# Point mutants of an antibody Fv against quinol monooxygenase YgiN

Target, YgiN from Synergistales: MIIVSASFTAKPGMRDAIAEISRKAVELTRQEKGNISYTLFKSSDDDVTMMYFEEWESLDDLRAHLKTDHIREAREARKDMLEGTVRVRVFESKEVEL

Starting Fv: VH: QVQLQESGPGLVKPSETLSLTCTVSGFTGKTYIDHWVRQAPGKGLEWLGVIFKKYSTTYNTPFTSRLTISVDTSKNQFSLKLSSVTAADTAVYYCAREDPFLNSHWGQGTLVTVSS VL: EIVLTQSPDFQSVTPKEKVTITCRASQSVYKNLHWYQQKPDQSPKLLIKHASTLMSGIPSRFSGSGSGTDFTLTINSLEAEDAATYYCQQAEKVLRTFGQGTKLEIK

Computed backbone of the complex, before any changes:
């Protein structure tokens, strides 16, 4: 299983606008082959920090996702709303029981 | 110099559709959020909805069944349609554009009267 | 929906006095709170963005403070031209809301 953490900082006042313009891309991503989950989170500690948490069956499925029109359009729509860049971390992982 | 101008009929009959257009000039940014706000005579400001270009629209809850906000990017215009109007929809209607730095640019407002 | 409650609804004030207007949000809006001034027959004018940032061209007698749920607009020495209605607006949500307004009149 592939886990993705994509964290970023919104410009002041833009965080909820980013969430709204991303809603369609989130819905379409959840329909993609190999997507297990795809969720945009807001930090409760501030008004600027956001993160995508994603689960994919394979790295190939993630690579296909990155080539979709809905992701390209979502990135373009939010480009001027960010401070700095998106920090993407990708992990190959196995779920364990507690 | 950014300017917003509302245009449309100043008189609309009850049960018909109120239709307004906001024309934006002098704005050079590529990212912005467009709003409609109204103010009934002697009352406070009421936010109606927002459109972020072709990507998203959000409406104030009482208006979700009657309100449509749309955009024509090639004309630098965005529009409001409010269906099934009553006398309660008589107000000054404002358009506004917000940039990513939270600068807010407002039109002068246009009075729309709903009367038979 | 985030409800904003302003206080007072009305205030009759003498020039050169300090005026304080409060805005209380029904839930945290962090610092995403704006203050608008509206004079009769005019469109609203943004005075203060993001709780405390004074807009260009706004006199320094205006200031804003607060975060979370409690916010204050202060006019340190009232001028006659400050007679207007003042609105707070939250922008934490794309679904914006305004306070009910505070009308300032000159005594």
């Amino acid at each position: 299983m592939i886990i993705v953490s994509a964290s970023f900082t919104a410009k002041p006042g833009m965080r909820d606008a980013i969430a709204e313009i991303s809603r369609k891309a989130v819905e379409l991503t959840r329909q993609e082959k190999g997507n297990i989950s795809y969720t945009l989170f807001k930090s409760s500690d501030d008004d600027v920090t956001m993160m995508y948490f994603e689960e994919w069956e394979s790295l190939d499925d993630l690579r296909a996702h990155l080539k979709t029109d809905h992701i390209r359009e979502a990135r373009e729509a939010r480009k001027d709303m960010l401070e700095g860049t998106v920090r993407v971390r990708v992990f190959e992982s196995k779920e364990v029981e507690l | 110099q950014v300017q917003l101008q509302e245009s449309g009929p100043g008189l609309v009959k009850p049960s018909e559709t109120l239709s307004l257009t906001c024309t934006v000039s002098g704005f050079t940014g590529k990212t912005y959020i467009d709003h409609w706000v109204r103010q009934a005579p002697g009352k406070g400001l009421e936010w109606l909805g927002v459109i972020f270009k072709k990507y998203s629209t959000t409406y104030n809850t009482p208006f979700t069944s009657r309100l449509t906000i749309s955009v024509d990017t090639s004309k630098n215009q965005f529009s409001l349609k409010l269906s099934s109007v009553t006398a309660a929809d008589t107000a000054v209607y404002y358009c506004a554009r917000e940039d990513p730095f939270l600068n807010s640019h407002w039109g002068q407002g246009t009075l729309v009267t709903v009367s038979s | 929906e985030i409800v904003l409650t302003q206080s007072p609804d009305f205030q009759s004030v003498t020039p050169k006095e300090k005026v304080t207007i409060t805005c209380r949000a029904s839930q945290s809006v962090y610092k995403n709170l704006h203050w608008y001034q509206q004079k009769p027959d005019q469109s609203p004018k943004l005075l203060i963005k993001h709780a405390s940032t004074l807009m260009s061209g706004i006199p320094s007698r205006f200031s804003g403070s607060g975060s979370g749920t409690d916010f204050t607009l202060t006019i340190n020495s009232l001028e006659a031209e400050d007679a207007a209605t003042y609105y707070c607006q939250q922008a934490e949500k794309v679904l914006r809301t305004f306070g009910q307004g505070t009308k300032l009149e000159i005594k």

The site comprised two helical stretches of the target, M14 to I21 and E73 to M81, together with the K11 to G13 loop and the strand and loop from K42 to D47. In the starting model, the heavy chain (HC) lay against target M14, I21, A77, D80 and M81, while the light chain (LC) met a more polar surface that included target R15, D16, E20, D46 and D47. Residues are numbered sequentially along each chain, not by an antibody scheme. All structures and binding effects described here were computed, not measured. Each mutant was compared with the parent sequence, meaning the best design up to that point.

## 1. HC F52→Y

This mutant ranked far worse than the parent sequence. HC F52, in CDR-H2, had rested against target I21, A77 and M81, whereas the tyrosine version could not be placed reliably on the target. The added hydroxyl may have been costly to bury among nonpolar side chains.

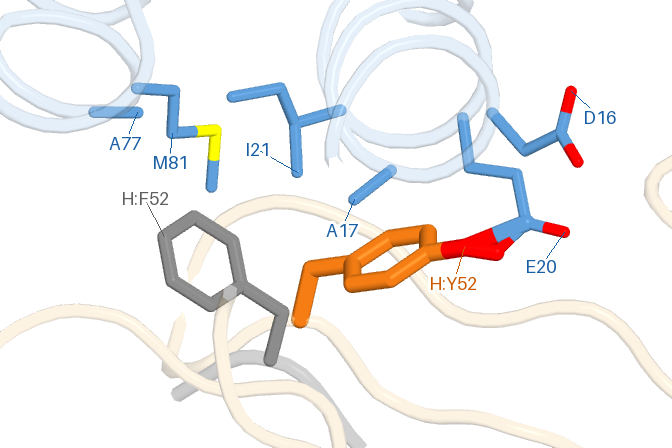
HC F52→Y with target D16, A17, E20, I21, A77 and M81, showing the old side chain in gray, the new one in orange and the target residues in blue. Dashes in these pictures mark polar contacts in a single prediction; some don't hold up in repeat predictions, and the text doesn't count them.

## 2. LC E92→S

Serine at this CDR-L3 position was expected to hurt binding severely. LC E92 had formed a salt bridge with target R15, which a short, neutral serine cannot reproduce. That loss was a plausible cause, although the mutant's model was too uncertain to assign contacts.

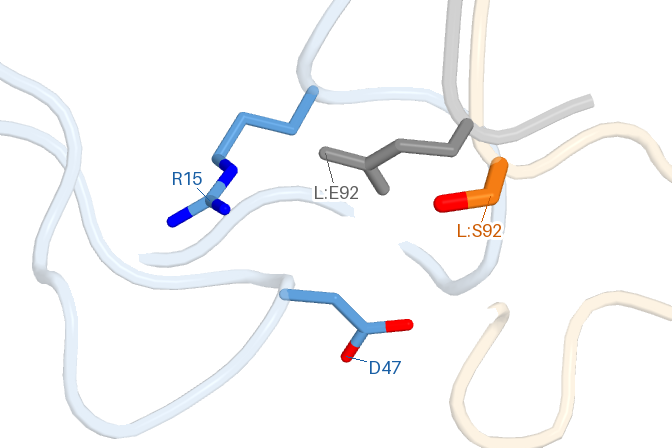
LC E92→S beside target R15 and D47.

## 3. HC S56→D

The aspartate mutant ranked far worse. HC S56, in CDR-H2, had lain against target I21, and no dependable binding geometry emerged after the change. A carboxylate was probably ill suited to a position near both hydrophobic I21 and acidic E20 of the target.

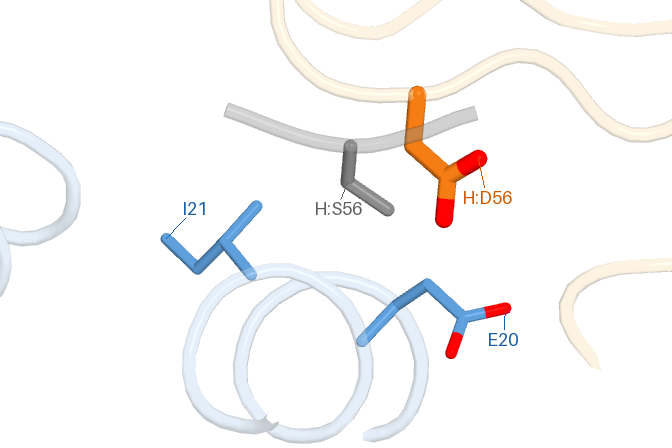
HC S56→D beside target E20 and I21.

## 4. HC E98→P

Proline in CDR-H3 was expected to hurt greatly. HC E98 had only grazed target M14, so direct contact hardly explained why the mutant lacked a credible complex. Proline restricts the backbone and removes an amide hydrogen, and it may have distorted the loop.

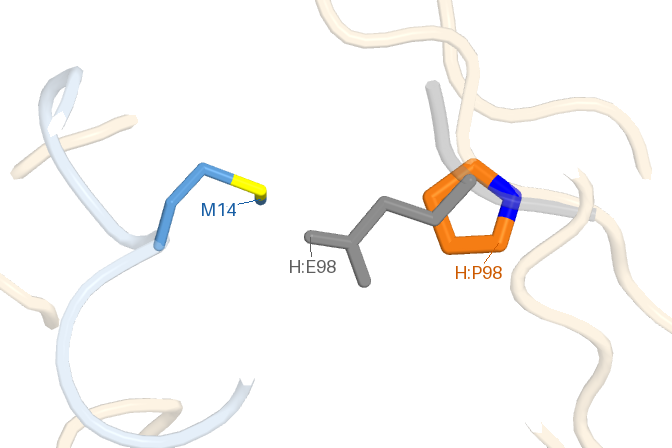
HC E98→P overlaid on the parent pose, with target M14.

## 5. HC Y55→W

This mutant ranked about level with the parent sequence and was not kept. In CDR-H2, HC Y55 had packed against target I21 and A77. Tryptophan preserved both contacts and also reached target E73, but the larger ring brought no evident advantage.

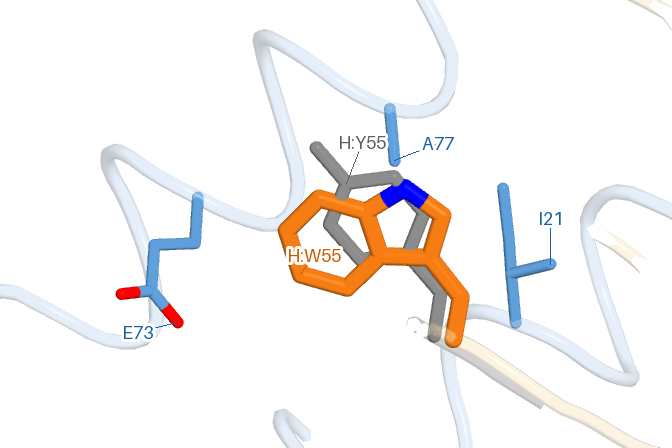
HC Y55→W with target I21, E73 and A77.

## 6. HC T31→N

With asparagine at this CDR-H1 position, the design ranked far worse. HC T31 had hydrogen-bonded to target D80 and packed against target D80 and M81, while the mutant's placement was uncertain. Asparagine can also form hydrogen bonds, so threonine's compact, branched shape may have mattered.

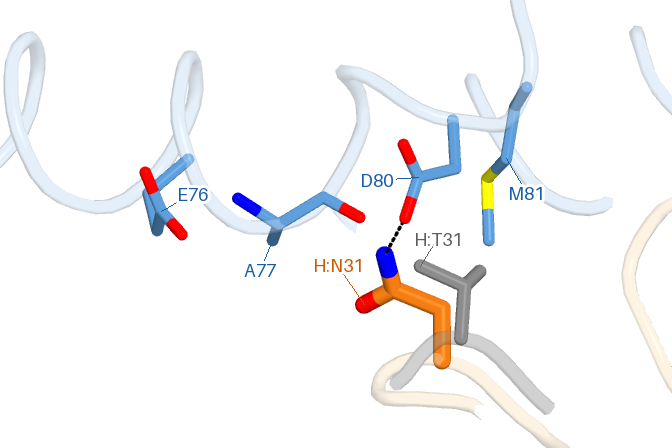
HC T31→N with target E76, A77, D80 and M81.

## 7. HC Y55→F

This mutation was expected to help, and the mutant became the parent sequence. Phenylalanine retained the packing against target I21 and A77, and neighbouring HC K54 gained a salt bridge to target E73. A ring without a polar group may have suited this surface better than tyrosine or tryptophan, while letting the lysine approach its partner.

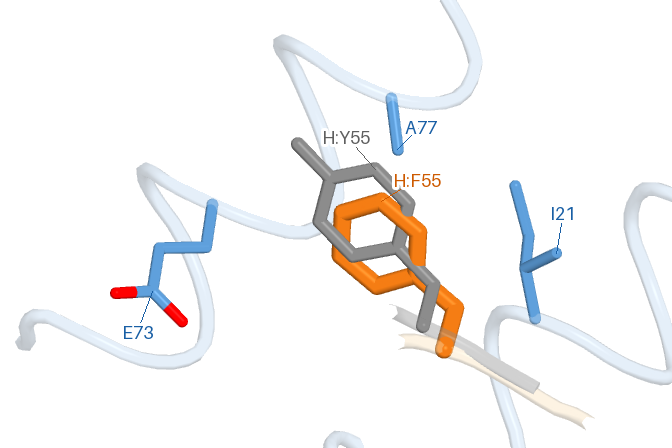
HC Y55→F with target I21, E73 and A77.

## 8. HC D99→V

Valine here ranked far worse than the new parent sequence. HC D99, in CDR-H3, had made only glancing contact with target M14, and the mutant gave no trustworthy complex. The contacts left the result unexplained, though the aspartate may have supported the loop's shape.

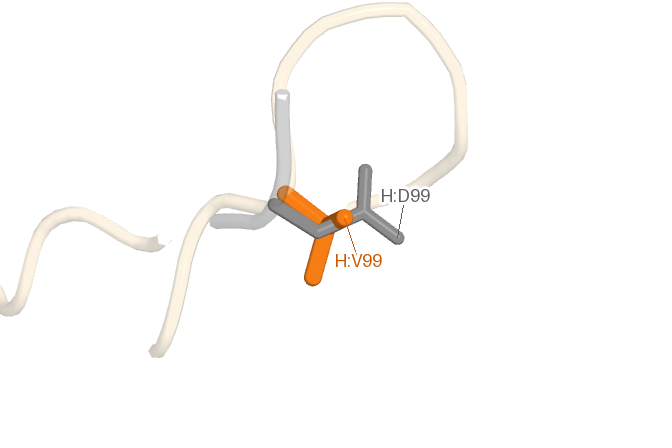
HC D99→V overlaid on the parent pose, with no target residue near enough to draw.

## 9. HC F55→L

Leucine was expected to make little difference, and phenylalanine was retained. The smaller side chain only brushed target I21 and A77, and the salt bridge from HC K54 to target E73 disappeared. The similar ranking suggested that neither close packing nor that bridge was essential, and that nonpolar character mattered more at this position.

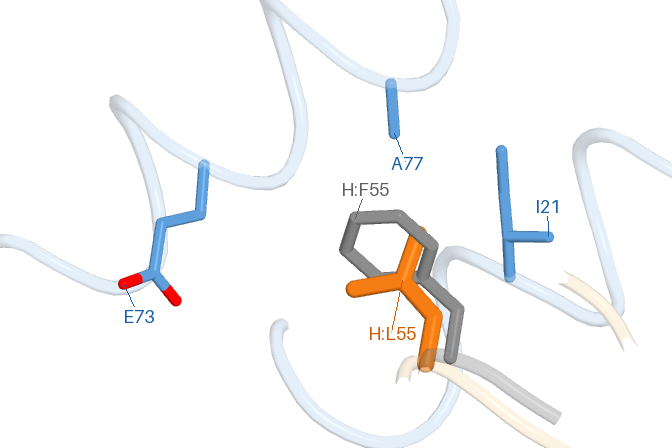
HC F55→L with target I21, E73 and A77.

## 10. HC I33→F

The mutant ranked better and replaced the parent sequence. In CDR-H1, HC I33 had contacted only target M14, whereas phenylalanine spanned target M14, A17 and M81. HC F52 also picked up packing against target A77, and HC P100 against target M14, although LC N32 lost its hydrogen bond to the target G13 backbone. The ring probably filled the hydrophobic space between the two helices more completely.

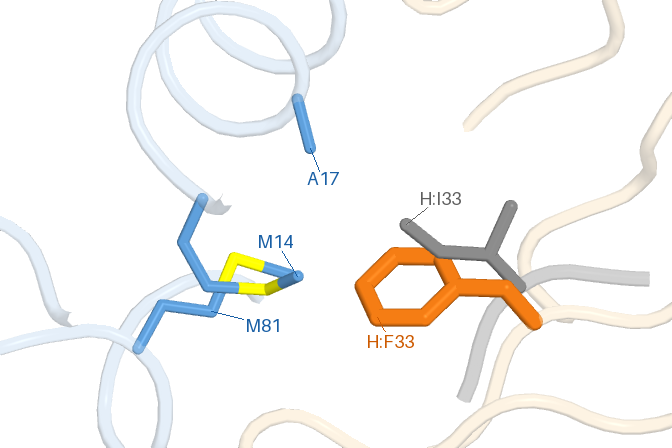
HC I33→F with target M14, A17 and M81.

## 11. HC T58→K

The ranking was essentially unchanged, so this CDR-H2 mutation was not carried forward. HC T58 had scarcely reached target E20, with which lysine formed a salt bridge. Nearby, HC F52 exchanged target A77 and M81 for A17, and HC F55 lost target A77. HC K53 gained packing against target I21 and a hydrogen bond to the target A77 backbone. These gains and losses appeared to cancel.

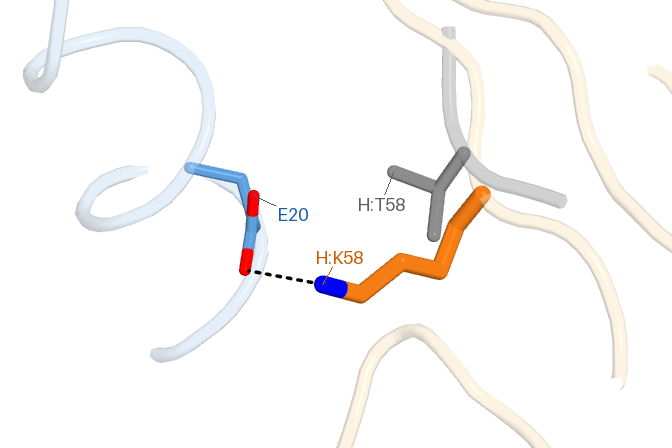
HC T58→K beside target E20.

## 12. HC F101→W

Tryptophan in CDR-H3 was expected neither to help nor to hurt, and the parent sequence stood. Either ring lay against target K11. Hydrogen bonds formed between the LC K31 backbone and target D47 and between LC N32 and the target G13 backbone, while HC L102 lost contact with target G13. The extra bulk itself found no new partner.

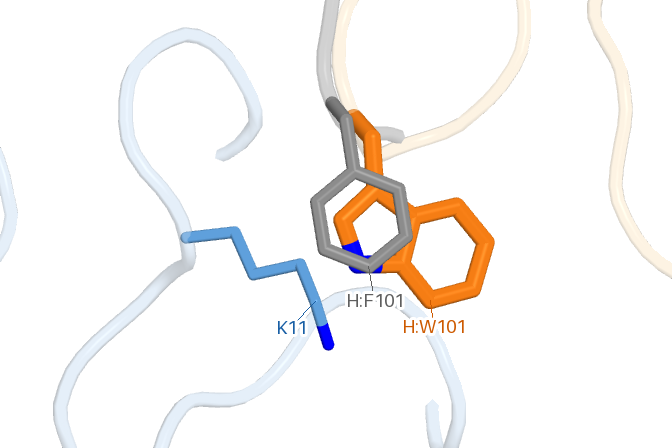
HC F101→W beside target K11.

## 13. HC D99→I

This mutant ranked far worse. Where aspartate had grazed target M14, isoleucine made no consistent target contact. HC F101 gained packing against target P12, but HC L102 left target G13 and LC H50 lost its hydrogen bond to target D47. Together with the valine result, this suggested that a branched hydrophobic residue here disturbed CDR-H3 and affected the interface indirectly.

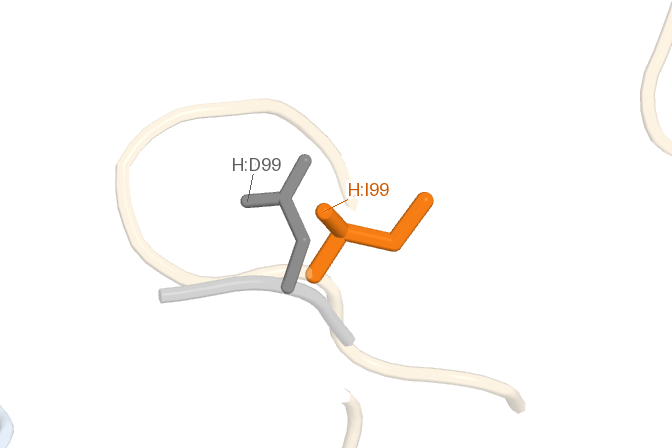
HC D99→I, with no target residue near enough to draw.

## 14. HC T31→K

Lysine was expected to hurt and was not retained. It gave up threonine's hydrogen bond and packing with target D80, instead bonding to the backbone of target E76 and A77 and lying against target K79. LC N32 gained packing against target D47. Despite its complementary charge, lysine formed no salt bridge with target D80, perhaps because it was too long.

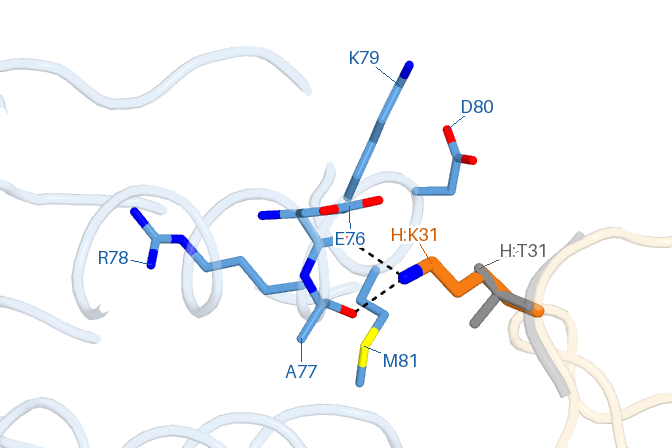
HC T31→K with target E76, A77, R78, K79, D80 and M81.

## 15. HC S56→F

Phenylalanine ranked better and was carried forward. In the parent sequence, HC S56 by now only skimmed target E20 and I21. The ring packed against both and against target A17, and the LC K31 backbone gained a hydrogen bond to target D47. Unlike aspartate, phenylalanine could presumably cover this helix face without charge repulsion.

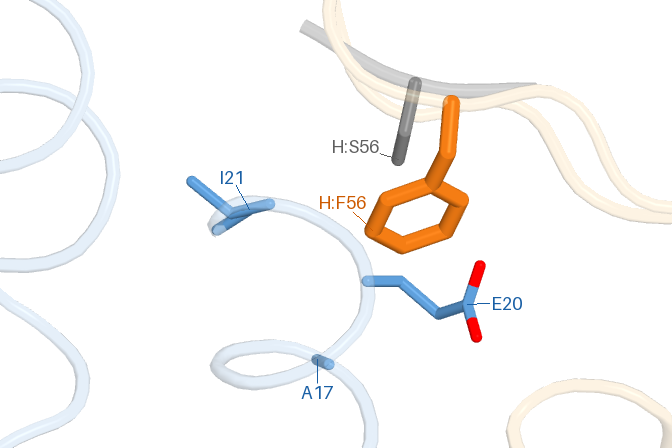
HC S56→F with target A17, E20 and I21.

## Final design and preferences of the site

The best design carried HC I33→F + HC Y55→F + HC S56→F. It ranked far better than the starting Fv, and its interface was predicted with confidence.

Final Fv: VH: QVQLQESGPGLVKPSETLSLTCTVSGFTGKTYFDHWVRQAPGKGLEWLGVIFKKFFTTYNTPFTSRLTISVDTSKNQFSLKLSSVTAADTAVYYCAREDPFLNSHWGQGTLVTVSS VL: EIVLTQSPDFQSVTPKEKVTITCRASQSVYKNLHWYQQKPDQSPKLLIKHASTLMSGIPSRFSGSGSGTDFTLTINSLEAEDAATYYCQQAEKVLRTFGQGTKLEIK

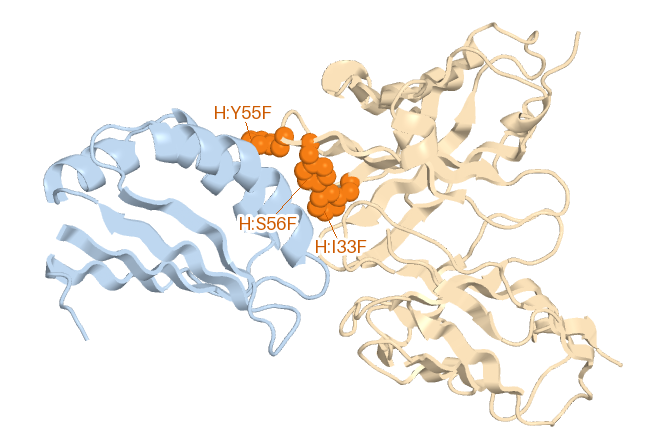
The final complex, with the target in pale blue, the Fv in pale orange and the side chains that differ from the start as orange spheres.

The predictions favored nonpolar coverage of target M14, A17, I21, A77 and M81, supplied by phenylalanines at HC 33, 52, 55 and 56. Leucine served about equally at HC 55. Around this core, they favored a compact hydrogen-bonding threonine at HC 31, facing target D80, and retention of HC E98 and D99 despite their minimal contact. Glutamate was also preferred to serine at LC 92, although its initial salt bridge to target R15 was not among the final contacts. LC K31, N32, H50 and V94 provided hydrogen bonds at target G13, D16 and D47, but were not varied.

The predictions disfavored a hydroxyl on the HC 52 ring, negative charge at HC 56, asparagine or lysine at HC 31, proline at HC 98, and valine or isoleucine at HC 99. Tryptophan at HC 55 or 101 and an added salt bridge from HC 58 brought no expected gain.